Researcher: The target is TsaE, a bacterial protein involved in the threonylcarbamoyladenosine modification of tRNA.

Its sequence is: MFKVSLSGADATRQFGYDLGSKLVPSDLVCLSGPLGAGKTTFAQGLAKALGIADPISSPTFVLMNEYEGKIPLLHLDAYRMEDFEWDELRDAGFEEFLGRTDAVRLIEWPEMVERYLPAPRFWVRLEIQDEERLASYEGE

The starting design, a 91-residue minibinder, is: GRRRMRIFLAVPSGDPEEFEKNLEKFAESIEEFLKKYAEENGGAEFSFSVRVITKSPKKKRYILSLTFNQPVDVSEVTERIEAIAKEAFGQ

Predicted structure:
Amino acid sequence: MFKVSLSGADATRQFGYDLGSKLVPSDLVCLSGPLGAGKTTFAQGLAKALGIADPISSPTFVLMNEYEGKIPLLHLDAYRMEDFEWDELRDAGFEEFLGRTDAVRLIEWPEMVERYLPAPRFWVRLEIQDEERLASYEGE
Amino acid sequence: GRRRMRIFLAVPSGDPEEFEKNLEKFAESIEEFLKKYAEENGGAEFSFSVRVITKSPKKKRYILSLTFNQPVDVSEVTERIEAIAKEAFGQ
Repeated sequence: MFKVSLSGADATRQFGYDLGSKLVPSDLVCLSGPLGAGKTTFAQGLAKALGIADPISSPTFVLMNEYEGKIPLLHLDAYRMEDFEWDELRDAGFEEFLGRTDAVRLIEWPEMVERYLPAPRFWVRLEIQDEERLASYEGE
Repeated sequence: GRRRMRIFLAVPSGDPEEFEKNLEKFAESIEEFLKKYAEENGGAEFSFSVRVITKSPKKKRYILSLTFNQPVDVSEVTERIEAIAKEAFGQ
């Protein structure tokens, strides 16, 4: 497990960019952390590394989006999926998410569906502490 | 590569008549948005479809799939769809 201290939004975005620069199509990235921990900022940095110009968001009702770039990004937010059965997950685009080999796959709140996830290339955990944010991650 | 945009949403259910009314309002609002979007983006014609894929009466939700007939600005369209969904389905 690796740890990184993040001194603000710019640092969080750069960390996302640095990890994103290592990714290849079919890679899975899990992104954990509470609201306000910088997940969206991290995702924006990661997307930039994939050549995606669009801002990344995780709206309340939207479960999954695809963004075009040098490498496409599938972004899934599982916050509301804890009680979904497999057939509901499939209908919500989760089977497509798991099966895409031509895209990087980013999932927020992966704990909600961890029982169905393959081993990710990276599992990034963002935390809020007193004066700064911390990131810990597993993978290479 | 140009890709057609697909968006999956989970919206709360209500009684069936209320859901149908809300879905109709949602679709009307999306169409109104796309007319303005087309005017601002060179007069292209856009259309979309909305499918109700899954009912889960025990869990009180519906899963919707939106598919657009042409590529769109993903961030802008997603933001507007979220706002329209909040207005139509009560969030």

Where does it sit?

Modeller: Its first strand pairs with the target backbone at Phe61 and Leu63. Its second helix lies alongside, while its other strands face an acidic patch around target Asp83, Glu88 and Asp91. Every structure here, and every gain, loss or lack of change, is computed rather than measured.

Researcher: Quick check on binder glutamate 82 to tyrosine: gain, loss or wash?

Modeller: A predicted loss. In the second helix, Glu82 hydrogen-bonds to the backbone of target Thr60 and Phe61 and rests against Pro59. The ring may be too bulky there, but the mutant cannot be placed reliably. The starting design remains the parent sequence.

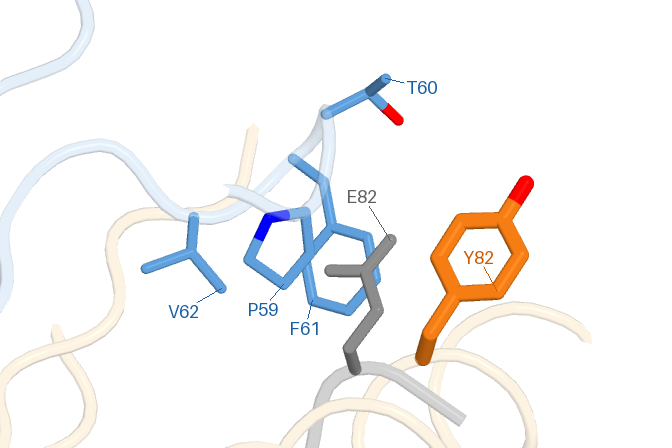
Glutamate 82 to tyrosine beside target Pro59 to Val62, with the old side chain gray, the new one orange and target residues blue. Each close-up shows one of several predicted models, with close polar atoms joined by dashes; some don't hold up in repeat predictions, and the text doesn't count them.

Researcher: After glutamate 82 to valine, does it bind more or less avidly?

Modeller: Apparently neither; predicted binding is about the same. Valine gives up the hydrogen bonds but still touches target Pro59, so a compact side chain seems able to do without them. Glutamate stays.

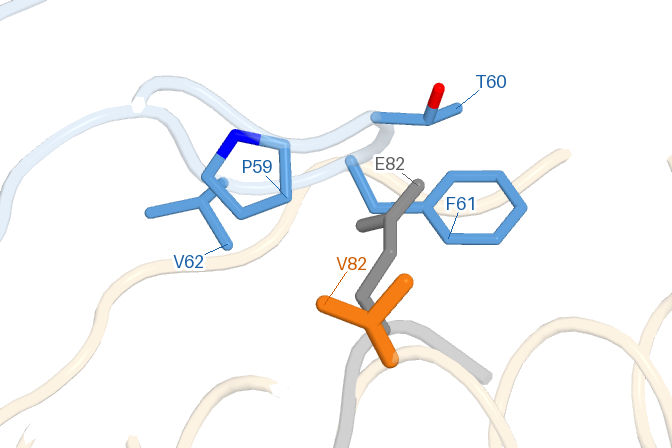
Glutamate 82 to valine, with target Pro59, Thr60, Phe61 and Val62.

Researcher: Does leucine 9 to isoleucine make the binder stick better?

Modeller: No, computed binding stays roughly where it is. This first-strand residue keeps target Phe61 but loses Val62, which binder Glu82 now contacts. The changes may offset each other, and leucine stays.

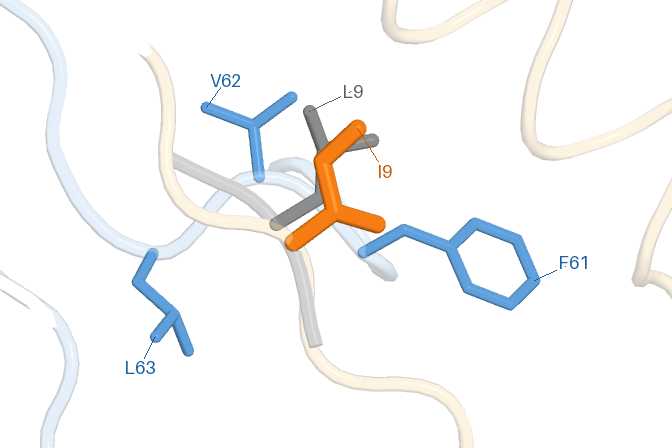
Leucine 9 to isoleucine, with target Phe61, Val62 and Leu63.

Researcher: Tell me whether arginine 4 to lysine affects binding.

Modeller: It seems to: predicted binding improves. Neither side chain at this loop position touches the target consistently, so there is no direct explanation. Elsewhere, binder Glu82 gains a hydrogen bond to the backbone of target Val62, and binder Asp73 no longer sits near the like-charged target Asp54, though binder Arg3 loses its salt bridge to target Asp102. This mutant becomes the parent sequence.

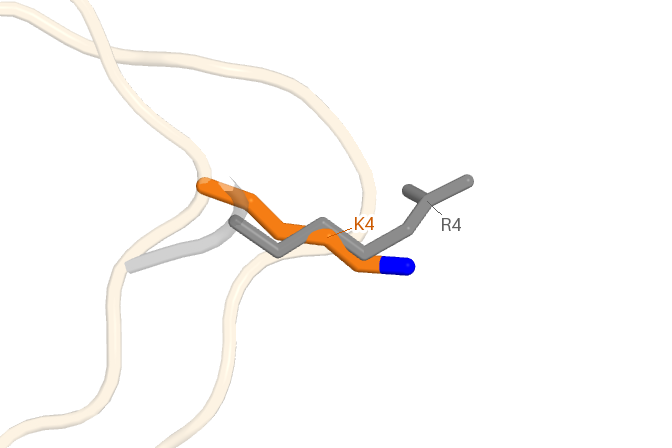
Arginine 4 to lysine, with the old binder overlaid on the new pose and no target residue near enough to draw.

Researcher: Is the glutamate 82 to arginine mutant worth synthesizing for tighter binding?

Modeller: No, it is predicted to bind far worse. Glutamate's carboxylate suits the backbone NH groups of target Thr60 to Val62, whereas arginine is longer, positive and a hydrogen-bond donor. That mismatch is only an inference, since the mutant has no dependable pose.

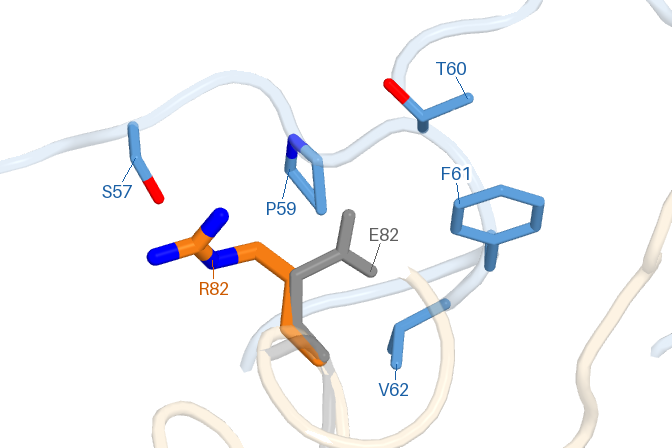
Glutamate 82 to arginine, overlaid on the parent's pose, with target Ser57 and Pro59 to Val62.

Researcher: Tell me what phenylalanine 8 to methionine does to affinity.

Modeller: It leaves predicted affinity about unchanged. Phe8, in the first strand, pairs with the backbone of target Leu63 and lies against Asp91, Ala92 and Gly93. Methionine keeps the pairing and nestles among target Leu63, Met81 and Ala92. Another sizeable hydrophobic group apparently serves, but Phe8 is retained.

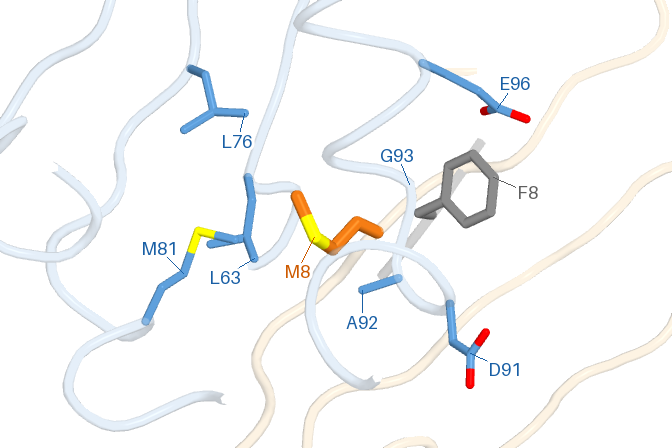
Phenylalanine 8 to methionine, with target residues including Leu63, Met81 and Asp91 to Gly93.

Researcher: Glutamate 82 to glutamine: gain, loss or wash?

Modeller: A large predicted loss, with no trustworthy pose. Glutamine keeps the shape but drops the charge and swaps an acceptor for a donor. Given valine's result, I infer that a mismatched polar group against the target's Thr60 to Val62 backbone costs more than having none.

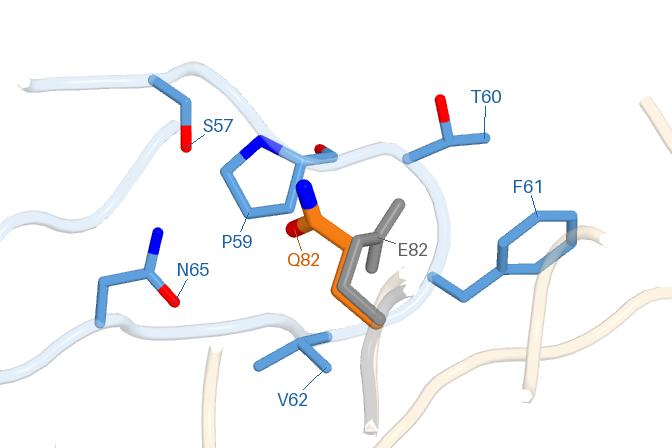
Glutamate 82 to glutamine, overlaid on the parent's pose, with target residues including Pro59 to Val62 and Asn65.

Researcher: After phenylalanine 8 to serine, is binding more or less avid?

Modeller: Far less avid, by prediction. The strand pairing survives and serine hydrogen-bonds to the backbone of target Ala92, but contact with Asp91 and Gly93 goes. Binder Thr54 also loses its hydrogen bond to target Asp91. Serine probably leaves empty the space that phenylalanine or methionine fills.

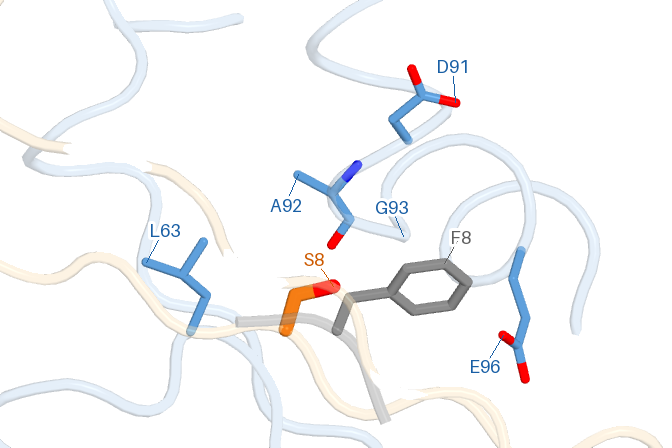
Phenylalanine 8 to serine, with target Leu63, Asp91 to Gly93 and Glu96.

Researcher: Does leucine 9 to tryptophan help it stick?

Modeller: No, it makes modelled binding worse. Tryptophan keeps target Phe61 and loses Val62, as isoleucine does, but now the binder shifts and its Arg3 parts from target Glu66. The large ring likely cannot fit without moving its surroundings.

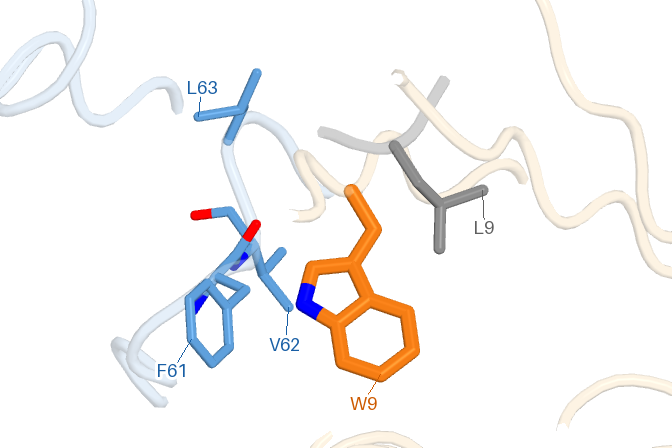
Leucine 9 to tryptophan, with target Phe61, Val62 and Leu63.

Researcher: Tell me whether alanine 10 to leucine affects binding.

Modeller: Predicted binding improves. This first-strand residue pairs with the backbone of target Phe61 and touches Leu63. Leucine preserves both and also reaches target Arg80 and Phe84, probably burying surface that alanine is too short to cover. It joins Lys4 in the parent sequence.

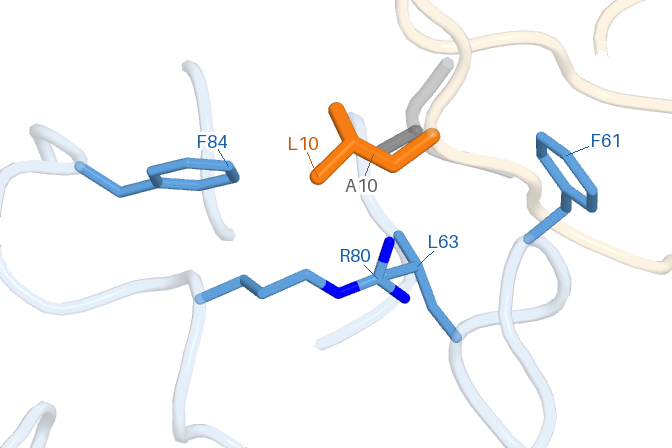
Alanine 10 to leucine, with target Phe61, Leu63, Arg80 and Phe84.

Researcher: On this parent sequence, is glutamate 82 to tyrosine worth synthesizing?

Modeller: No, it is expected to bind far worse. Here tyrosine lies against target Pro59 and Val62 and hydrogen-bonds to Asn65, but glutamate's backbone hydrogen bonds vanish, and binder Phe89 leaves target Phe61. Since valine manages without those bonds, the ring's bulk probably contributes.

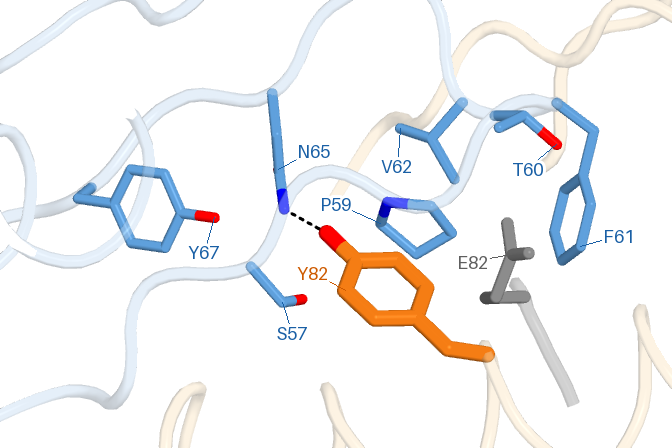
Glutamate 82 to tyrosine, with target residues including Pro59 to Val62, Asn65 and Tyr67.

Researcher: What does alanine 85 to glycine do to affinity?

Modeller: It lowers predicted affinity sharply. Ala85 presses its methyl group from the second helix onto target Phe61, which glycine only grazes. The binder shifts, and its Leu9 and Leu10 lose target Val62 and Arg80, respectively. Glycine may also loosen the helix.

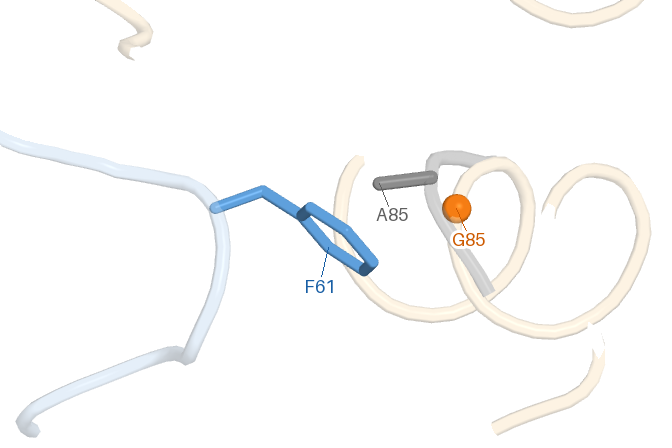
Alanine 85 to glycine beside target Phe61, with the old binder overlaid on the new pose.

Researcher: Quick check on arginine 61 to glutamate in the binder: gain, loss or wash?

Modeller: A computed loss. From the third strand, Arg61 forms a salt bridge with target Asp83 and leans on Phe84. Glutamate makes no lasting contact, and the binder moves, losing its Ile53 and Thr54 contacts with target Asp91. The acidic patch plausibly repels it.

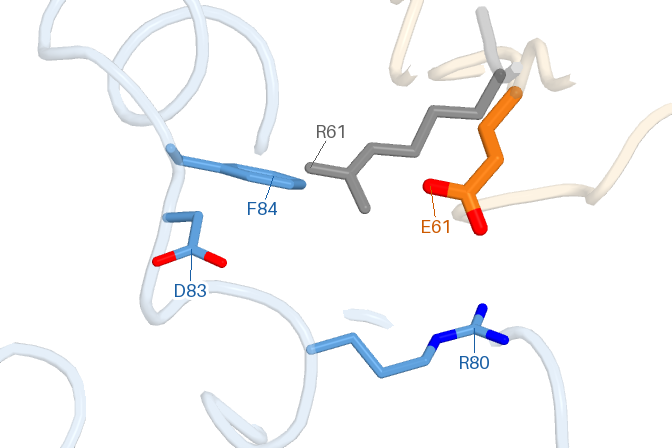
Binder arginine 61 to glutamate, with target Arg80, Asp83 and Phe84.

Researcher: After arginine 3 to leucine, does it bind more or less avidly?

Modeller: Less avidly, the prediction says. Arg3, in the opening loop, forms a salt bridge with target Glu66, while leucine finds no stable partner. That bridge seems to outweigh arginine's closeness to the like-charged target Arg100.

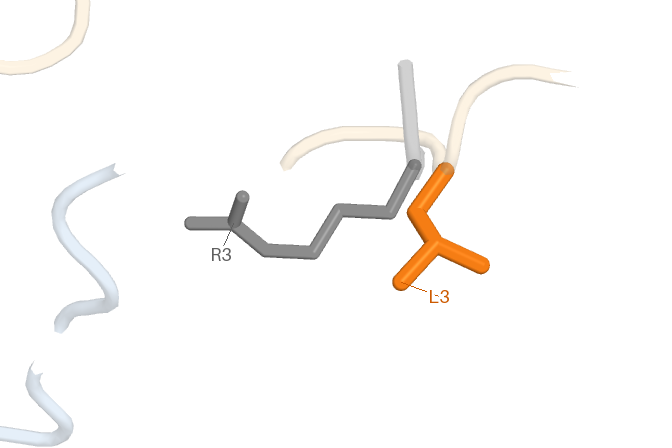
Arginine 3 to leucine, with the old binder overlaid on the new pose and no target residue near enough to draw.

Researcher: Does leucine 10 to glutamate make it stick better?

Modeller: No, predicted binding is far worse. Glutamate keeps the strand pairing, still touches target Leu63 and Phe84, and even forms a salt bridge with Arg80. Burying a charge between those hydrophobic residues probably costs more than the bridge returns.

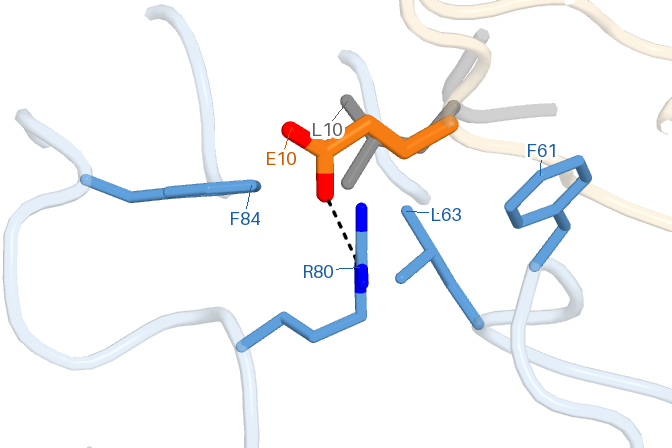
Leucine 10 to glutamate, with target Phe61, Leu63, Arg80 and Phe84.

Researcher: Tell me whether isoleucine 53 to leucine affects binding.

Modeller: It seems to: modelled binding improves. Both side chains rest on target Asp91 from the second strand. Nearby, however, binder Arg61 and Ile63 now settle against target Glu88, and Ile63 against Asp91 too. Leucine's different branching may let the sheet sit closer. The substitution is kept.

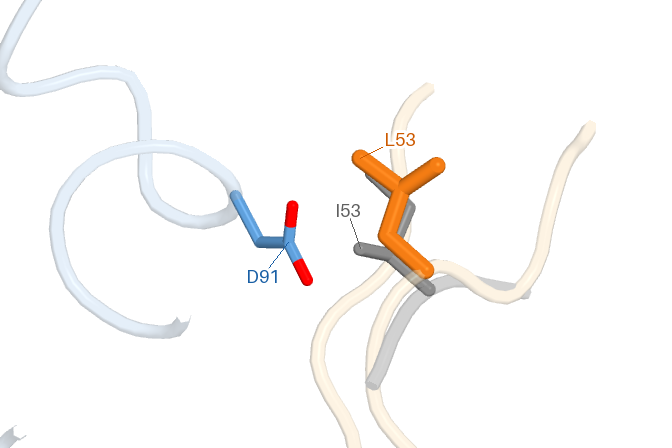
Isoleucine 53 to leucine beside target Asp91.

Researcher: Which design is best overall?

Modeller: The one combining arginine 4 to lysine, alanine 10 to leucine and isoleucine 53 to leucine. It is predicted to bind far better than the starting design, with a confidently modelled interface.

Its sequence is: GRRKMRIFLLVPSGDPEEFEKNLEKFAESIEEFLKKYAEENGGAEFSFSVRVLTKSPKKKRYILSLTFNQPVDVSEVTERIEAIAKEAFGQ

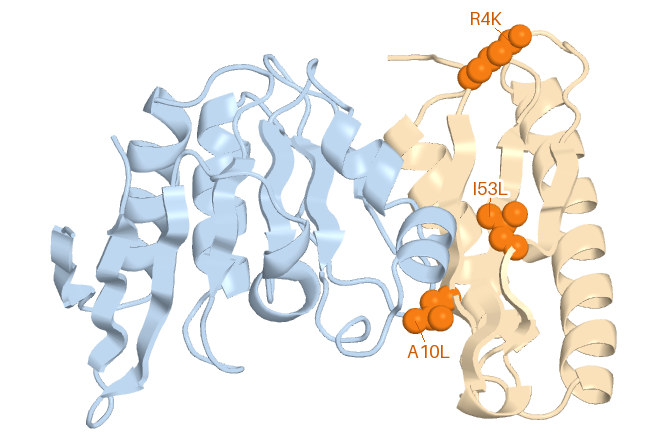
The final complex, with the target pale blue, the binder pale orange and side chains that differ from the start as orange spheres.

Researcher: So what does this target want from a binder?

Modeller: The predictions favor a strand paired with target Phe61 and Leu63, carrying hydrophobic side chains: phenylalanine or methionine at binder position 8, leucine or isoleucine at 9, and leucine at 10 to reach target Phe84. On the helix, they favor alanine at 85 against target Phe61, and glutamate at 82 facing the target backbone, with valine tolerated on the starting design. Binder Arg3 and Arg61 suit target Glu66 and Asp83, while Leu53 and Lys4 seem to help indirectly.

They argue against serine at binder position 8, tryptophan at 9, a buried acid at 10, glycine at 85, and tyrosine, arginine or glutamine at 82, and against losing the positive charge at 3 or reversing it at 61.